# Reshaping a minibinder against a DUF4351 domain-containing protein

How does a small helical protein hold on to a surface where aliphatic side chains, aromatic rings and charges lie side by side? The nonpolar groups need covering, while any polar group buried along with them needs a partner. That was the problem posed by a site on a DUF4351 domain-containing protein from unclassified Candidatus Kentron. All the structures and binding effects described here were computed, and none was measured.

Target sequence: MRYEADQRVEVYLRAQEGLAELEPNPNKRRKYIDFIAKYANLSENEQALYEQYLERSFYKEAIMGPVQQALEQGMQRGMQQGMQQGIQQGRLEGEATVLLRQLSRRFHPLPNEISERIHSADPNSIEKWADRILDAKSLDEVFSD

Starting binder, 92 residues: SNLRRRLYNKFIAHENKKMRKVIKEMGKWSDVFDKLVAKYMKAKKAKSKKAKKLEKQANKAHDKLISIKNRYQRLVIIAGSEEGFKAFVASQ

This is the structural model for those sequences.
């Protein structure tokens, strides 16, 4: 029997849901769900559609199992950490650019090593120097410890 | 509407009964296959001439499991279809 892609996904998910509903022994249920999954042969598009439908299934937890749930949670935490690091890096680069522009206006000509120093500096140093330039009378006052 | 609902409930109960039987058959043959694979692995480790026969038997049990899986999936399709319900009603 030949199926459209969304029909293939629906038949596969309904078969797993039927096992979750009709097989009371959890070890047998897990074994048979995994057996059906082994022979599903879903394409990347079908897998994405399956995951979308599974997310809304009443039997999601029975089908996924504890190990798969733990892996999904770990992936989501890693993505959040990566996003936070990217936001922080973009903010730091913006502050460095503003600081360098302000220094160039006030202390022109700016020694070449100042640009390298600012672009290689840690976040705490950039923020410290950005605060000092508002009142600094010289370049040494900005970079003093 | 009460009559249609009663007929639909009978259809679902009928299809669930069929699906439970096929799931039980799948379990039976899954146990048969597992035992044959275990015997095959022992015979292969011992370099026994029996290993080739056990492999053939395990492959046949696996083919039976695939056939049962396909039958189960066909029942899932029927139980979810309007055509299956209409055919059931016509047979009453």
């Amino acid at each position: 029997m030949r199926y459209e892609a969304d029909q293939r996904v629906e038949v596969y998910l309904r078969a797993q849901e039927g096992l979750a509903e009709l097989e009371p022994n959890p070890n047998k249920r897990r074994k048979y769900i995994d057996f059906i999954a082994k022979y599903a042969n879903l394409s990347e598009n079908e897998q994405a559609l399956y995951e979308q439908y599974l997310e809304r299934s009443f039997y999601k937890e029975a089908i996924m199992g504890p190990v798969q749930q733990a892996l999904e949670q770990g992936m989501q935490r890693g993505m959040q950490q990566g996003m936070q690091q990217g936001i922080q890096q973009g903010r730091l680069e913006g502050e460095a650019t503003v600081l360098l522009r302000q220094l160039s206006r006030r202390f022109h000509p700016l020694p070449n090593e100042i640009s390298e120093r600012i672009h290689s500096a840690d976040p705490n140093s950039i923020e410290k120097w950005a605060d000092r330039i508002l009142d600094a009378k010289s370049l040494d006052e900005v970079f003093s410890d | 509407s009460n009559l249609r609902r009663r007929l639909y409930n009978k259809f679902i109960a009928h299809e669930n009964k069929k699906m439970r039987k096929v799931i039980k058959e799948m379990g039976k043959w899954s146990d048969v296959f597992d035992k044959l694979v275990a015997k095959y692995m022992k015979a292969k480790k011992a370099k026994s001439k029996k290993a080739k026969k056990l492999e053939k038997q395990a492959n046949k049990a696996h083919d039976k499991l695939i056939s049962i899986k396909n039958r189960y999936q066909r029942l899932v399709i029927i139980a979810g279809s309007e055509e299956g319900f209409k055919a059931f009603v016509a047979s009453q």

The binder's first helix lay along target Leu19, Leu22, Lys31 and Tyr32. Its second ran from target Tyr39, past Phe35 and Ile36, to Ala15, Arg14 and Val11. Each variant carried one mutation and was compared with the parent, meaning the best design up to that point.

## 1. R20F

The first variant put phenylalanine in place of binder Arg20, which rested against target Leu22 from helix 1. It came out far behind in the prediction, and the complex could not be placed with confidence. A ring beside a leucine sounds reasonable, but arginine offers a flexible nonpolar stem with a tip that can stay in water, and a rigid ring may have been a poor substitute.

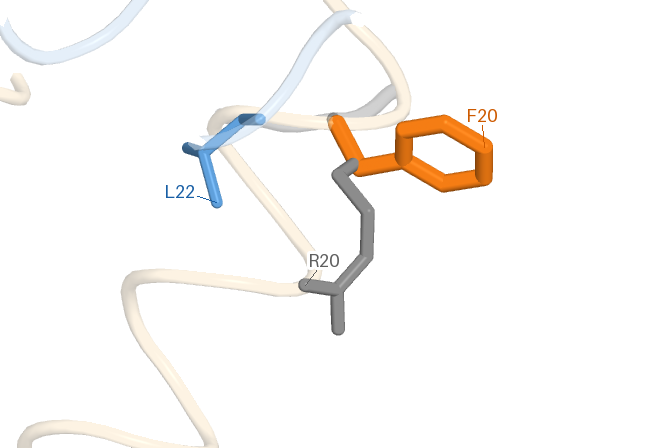
R20F laid onto the parent's pose near target Leu22, with the old side chain gray, the new one orange and target residues blue. The close-ups each come from a single predicted structure, whose polar contacts are dashed; the text follows the consensus of the predictions, so the two can differ.

## 2. Y72V

Binder Tyr72, on helix 2, hydrogen-bonded to the backbone of target Ala15 and Leu19 and packed against both, as well as Ile36. With valine there, the variant underperformed badly in silico. No reliable pose emerged. Valine is much shorter and has no hydroxyl, so it probably surrendered both the packing and the hydrogen bonds.

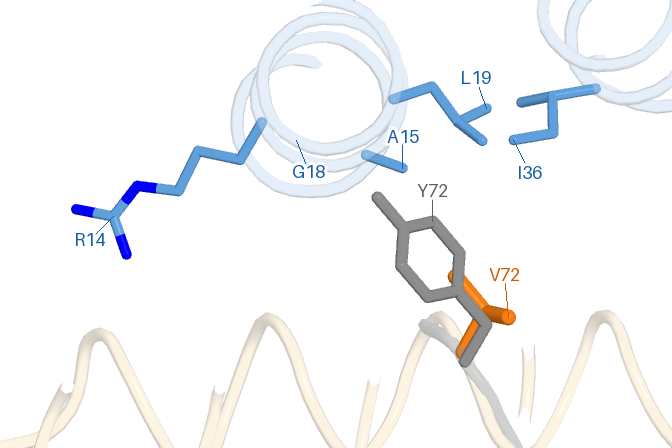
Y72V overlaid on the parent's pose, with target Arg14, Ala15, Gly18, Leu19 and Ile36.

## 3. G80Q

Further along helix 2, Gly80, which only grazed target Arg14, became glutamine. The predicted effect was negative, and the binding geometry was left uncertain. There may have been little room for a side chain here, although so faint an original contact does not settle the cause.

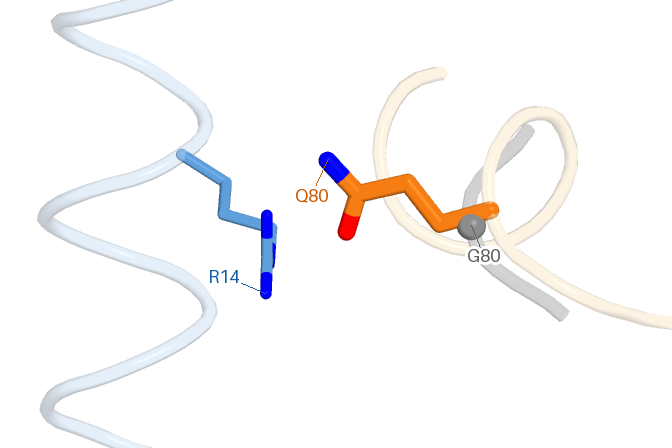
G80Q beside target Arg14.

## 4. I23R

Binder Ile23 sat on helix 1 among target Leu19, Leu22 and Tyr32. Its replacement by arginine was greatly inferior by the score and gave no trustworthy pose. The likely trouble was a charge pushed into a nonpolar patch, where it would lose its water and get little in return.

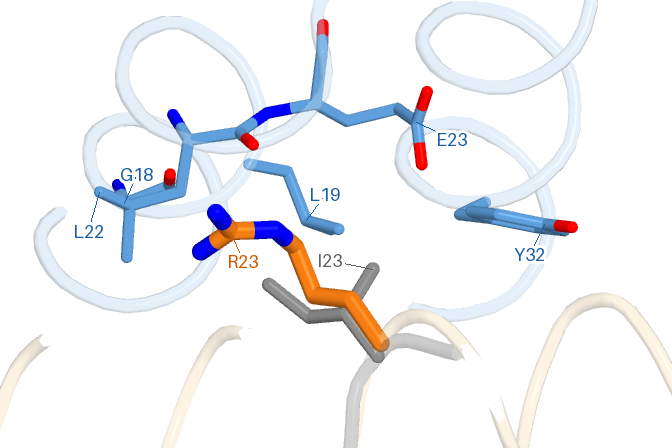
I23R superimposed on the parent's pose, with target Gly18, Leu19, Leu22, Glu23 and Tyr32.

## 5. S30F

Ser30, on the binder's first helix, made a hydrogen bond to target Lys31 and was changed to phenylalanine. This variant came out far ahead in the prediction and became the parent.

The new ring packed against target Lys31, Tyr32 and Phe35. A lysine has a hydrocarbon stem, so with those aromatic neighbors it can line a largely nonpolar niche. Filling that niche was apparently worth much more than a hydrogen bond that water could also supply.

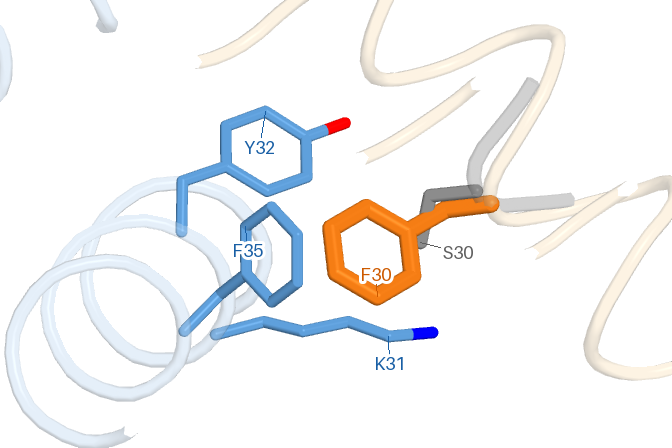
S30F with target Lys31, Tyr32 and Phe35.

## 6. Y72L

Leucine was next tried in place of binder Tyr72, with its hydrogen bonds to the backbone of target Ala15 and Leu19 and its packing on those residues and Ile36. The predicted effect was strongly negative. As with valine, no dependable pose was found. Nonpolar bulk alone seemed insufficient, though these variants could not separate the value of the ring from that of its hydroxyl.

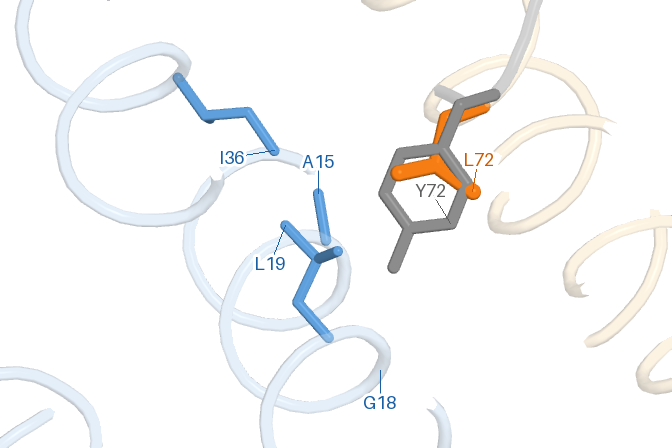
Y72L placed on the parent's pose, with target Ala15, Gly18, Leu19 and Ile36.

## 7. V76I

Binder Val76 lay against target Arg14 and Ala15, and isoleucine lengthened it by one carbon. The variant finished about level in the prediction, so valine stayed. Ile76 kept those contacts and also reached target Val11, while binder Asn16 lost its packing on target Leu22. The gain and the loss may have offset each other.

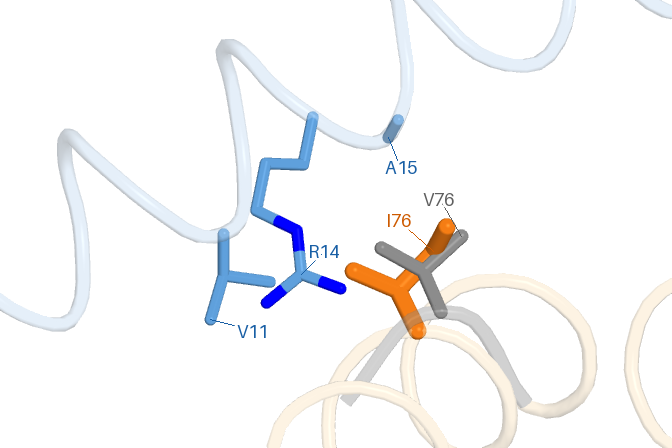
V76I with target Val11, Arg14 and Ala15.

## 8. L65Y

In the parent, Leu65 on helix 2 packed against target Phe35. The tyrosine variant underperformed by a wide margin in silico, with no convincing placement on the target. Phe35 was already in contact with binder Phe30, Ile66 and Lys69, so a larger ring with a polar tip may simply not have fitted.

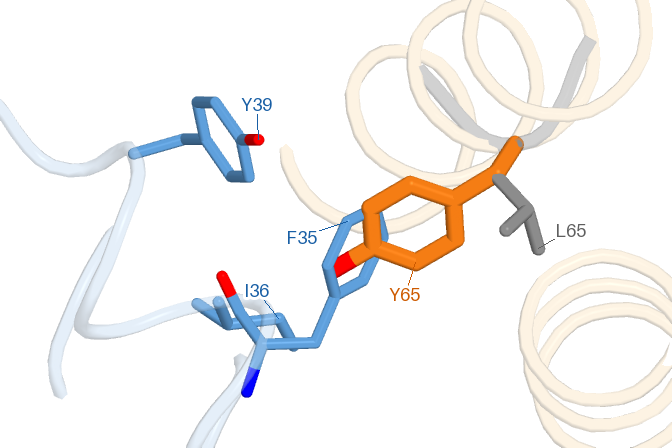
L65Y laid onto the parent's pose, near target Phe35, Ile36 and Tyr39.

## 9. D34N

Binder Asp34, on helix 1, formed a salt bridge with target Lys31. Asparagine kept nearly the same shape while removing the charge. By the score, the result was far inferior. Asn34 held no lasting contact with the target, which suggests that the negative charge itself was what engaged the lysine.

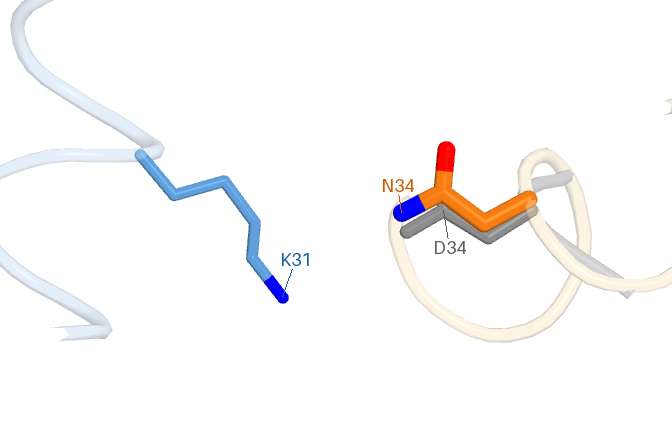
D34N and target Lys31, with the parent laid onto the variant's pose.

## 10. I66E

Glutamate replaced binder Ile66, which packed from helix 2 against target Phe35 and Tyr39. The variant came out behind in the prediction. Glu66 merely brushed Phe35 and no longer packed on Tyr39. A carboxylate prefers water to an aromatic face, so it probably left these rings less well covered.

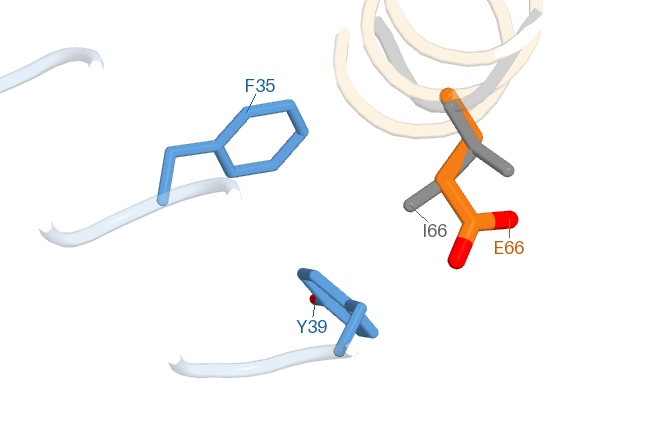
I66E with target Phe35 and Tyr39.

## 11. I77E

The same substitution was made at binder Ile77, which touched target Val11 at one end of the site. Here the predicted effect was large and negative. The binder adopted a different pose, in which Glu77 lightly touched target Arg101, outside the original site. Losing the nonpolar contact with Val11 plausibly helped to dislodge it, and the encounter with an arginine was too faint to read as a salt bridge.

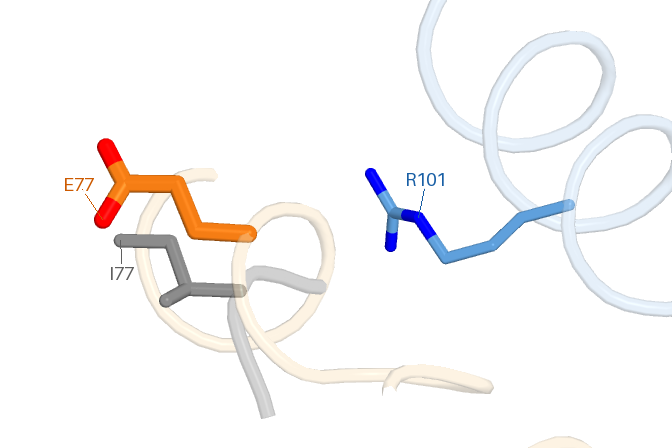
I77E near target Arg101, with the parent superimposed on the variant's pose.

## 12. G27L

Gly27, on the binder's first helix, made only glancing contact with target Tyr32 and was mutated to leucine. That variant fell far behind in the prediction, and its pose was unresolved. A sparse contact does not always mean a cavity: glycine may have let the helix approach so closely that a leucine had nowhere to go.

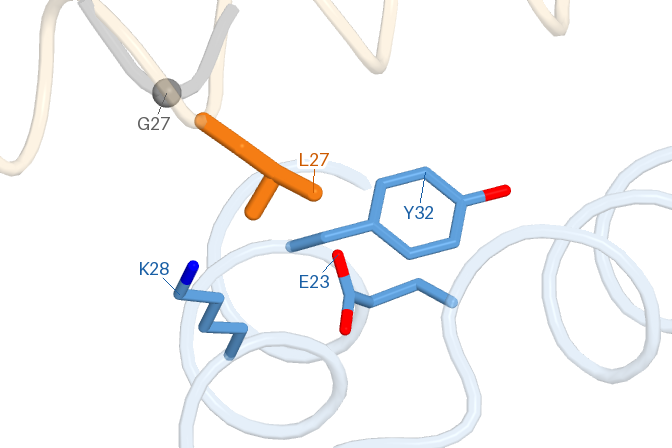
G27L with target Glu23, Lys28 and Tyr32.

## 13. M41Q

Binder Met41, on helix 1, had no persistent contact with the target and was exchanged for glutamine. The variant outperformed the parent in silico and took its place. Gln41 also stayed clear of the target, so the contacts did not explain the gain. An effect on the binder's own fold or surface was possible but not shown.

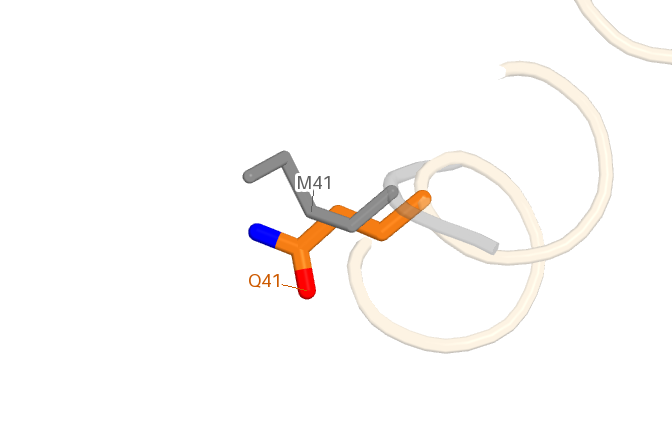
M41Q, with no target residue close enough to be drawn.

## 14. Q73Y

Gln73, on helix 2, only skimmed target Val11, Ala15 and Ile36. With tyrosine in its place, the design was superior by the score and became the parent, retaining Phe30 and Gln41.

Tyr73 packed against those same target residues, while its binder neighbor Tyr72 gave up contact with Ile36. A broad ring probably covered this nonpolar patch better than a polar amide could, enough to outweigh that loss.

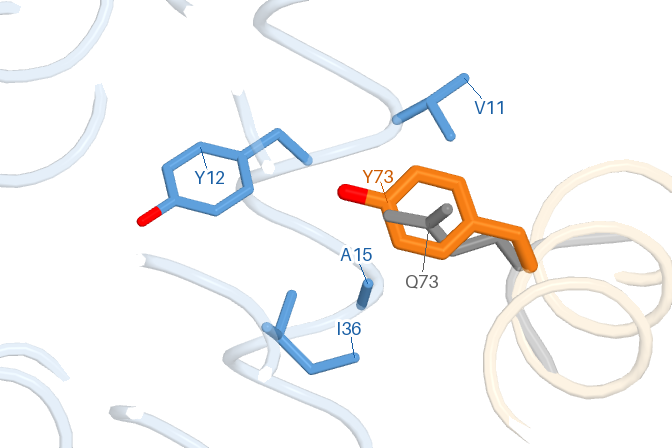
Q73Y with target Val11, Tyr12, Ala15 and Ile36.

## 15. V76L

Binder Val76, still against target Arg14 and Ala15, was now changed to leucine. The variant underperformed in silico, and valine was kept. Leu76 retained the packing and even showed a backbone hydrogen bond to Arg14, so the contacts did not account for the decline. Valine and isoleucine both branch next to the backbone, a shape that may suit this spot, although isoleucine had been tried before Tyr73 arrived nearby.

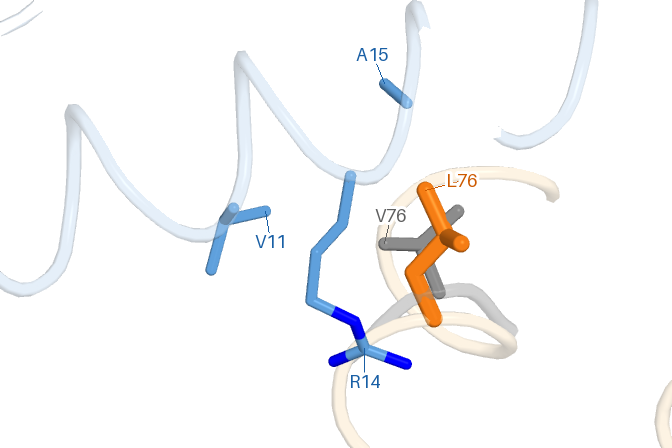
V76L with target Val11, Arg14 and Ala15.

## 16. R20D

Aspartate replaced binder Arg20, shortening the side chain that lay on target Leu22 and reversing its charge. The predicted effect was strongly negative. The pose shifted, Asp20 scarcely reached Leu22, and binder Asn16 and Met19 both lost their packing on it. Together with R20F, this suggested a need for arginine's flexible reach, its positive charge, or both.

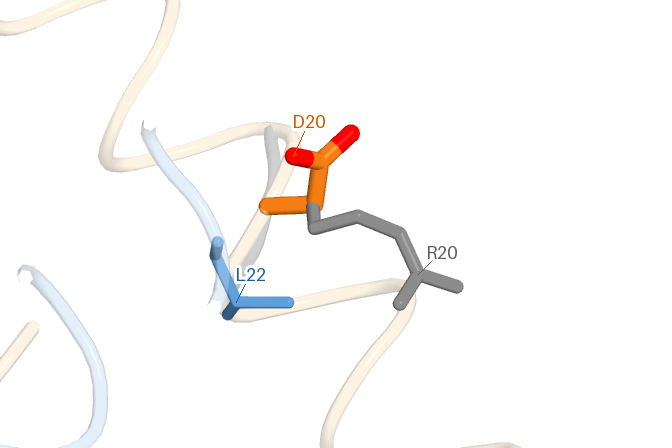
R20D and target Leu22, with the parent overlaid on the variant's pose.

## The resulting design

The best design carried S30F/M41Q/Q73Y. It came out far ahead of the starting binder in the prediction, and its interface was modelled with confidence.

Final sequence: SNLRRRLYNKFIAHENKKMRKVIKEMGKWFDVFDKLVAKYQKAKKAKSKKAKKLEKQANKAHDKLISIKNRYYRLVIIAGSEEGFKAFVASQ

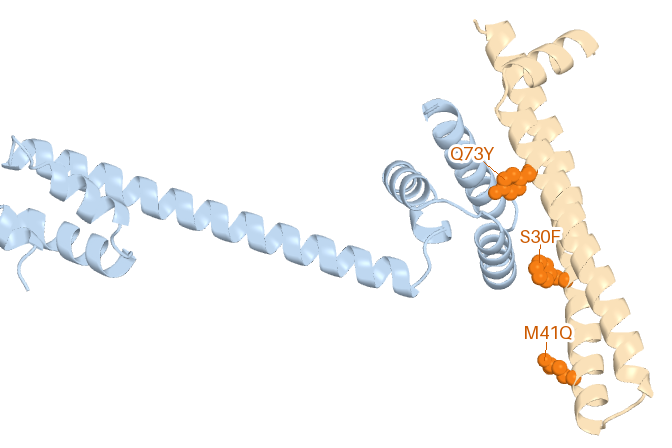
The whole final complex, with the target pale blue, the binder pale orange and the side chains changed by S30F/M41Q/Q73Y as orange spheres.

## What this target wants from a binder

The predictions favored nonpolar coverage by both helices, held in register by well-placed polar contacts. On helix 1, that meant isoleucine at 23 against target Leu19, Leu22 and Tyr32, phenylalanine at 30 against Lys31, Tyr32 and Phe35, and a negative charge at 34 to pair with Lys31. Arginine was preferred at 20, where it joined binder Asn16 and Met19 around target Leu22.

On helix 2, they favored aliphatic side chains at 65 and 66 against target Phe35, tyrosine at 72 to reach the backbone of target Ala15 and Leu19, and another tyrosine at 73 over target Val11, Ala15 and Ile36. Valine or isoleucine suited 76, and isoleucine at 77 covered target Val11. Binder Met26, His62 and Lys69 also lined the interface but were never varied, and glutamine at 41 helped for reasons the contacts did not reveal.

The predictions disfavored charges at the nonpolar positions 23, 66 and 77, removal of the charge at 34, aliphatic replacements at 72, and the larger side chains tried at 27, 65 and 80. Added bulk was favored where a polar residue faced nonpolar target surface without packing on it, as at 30 and 73.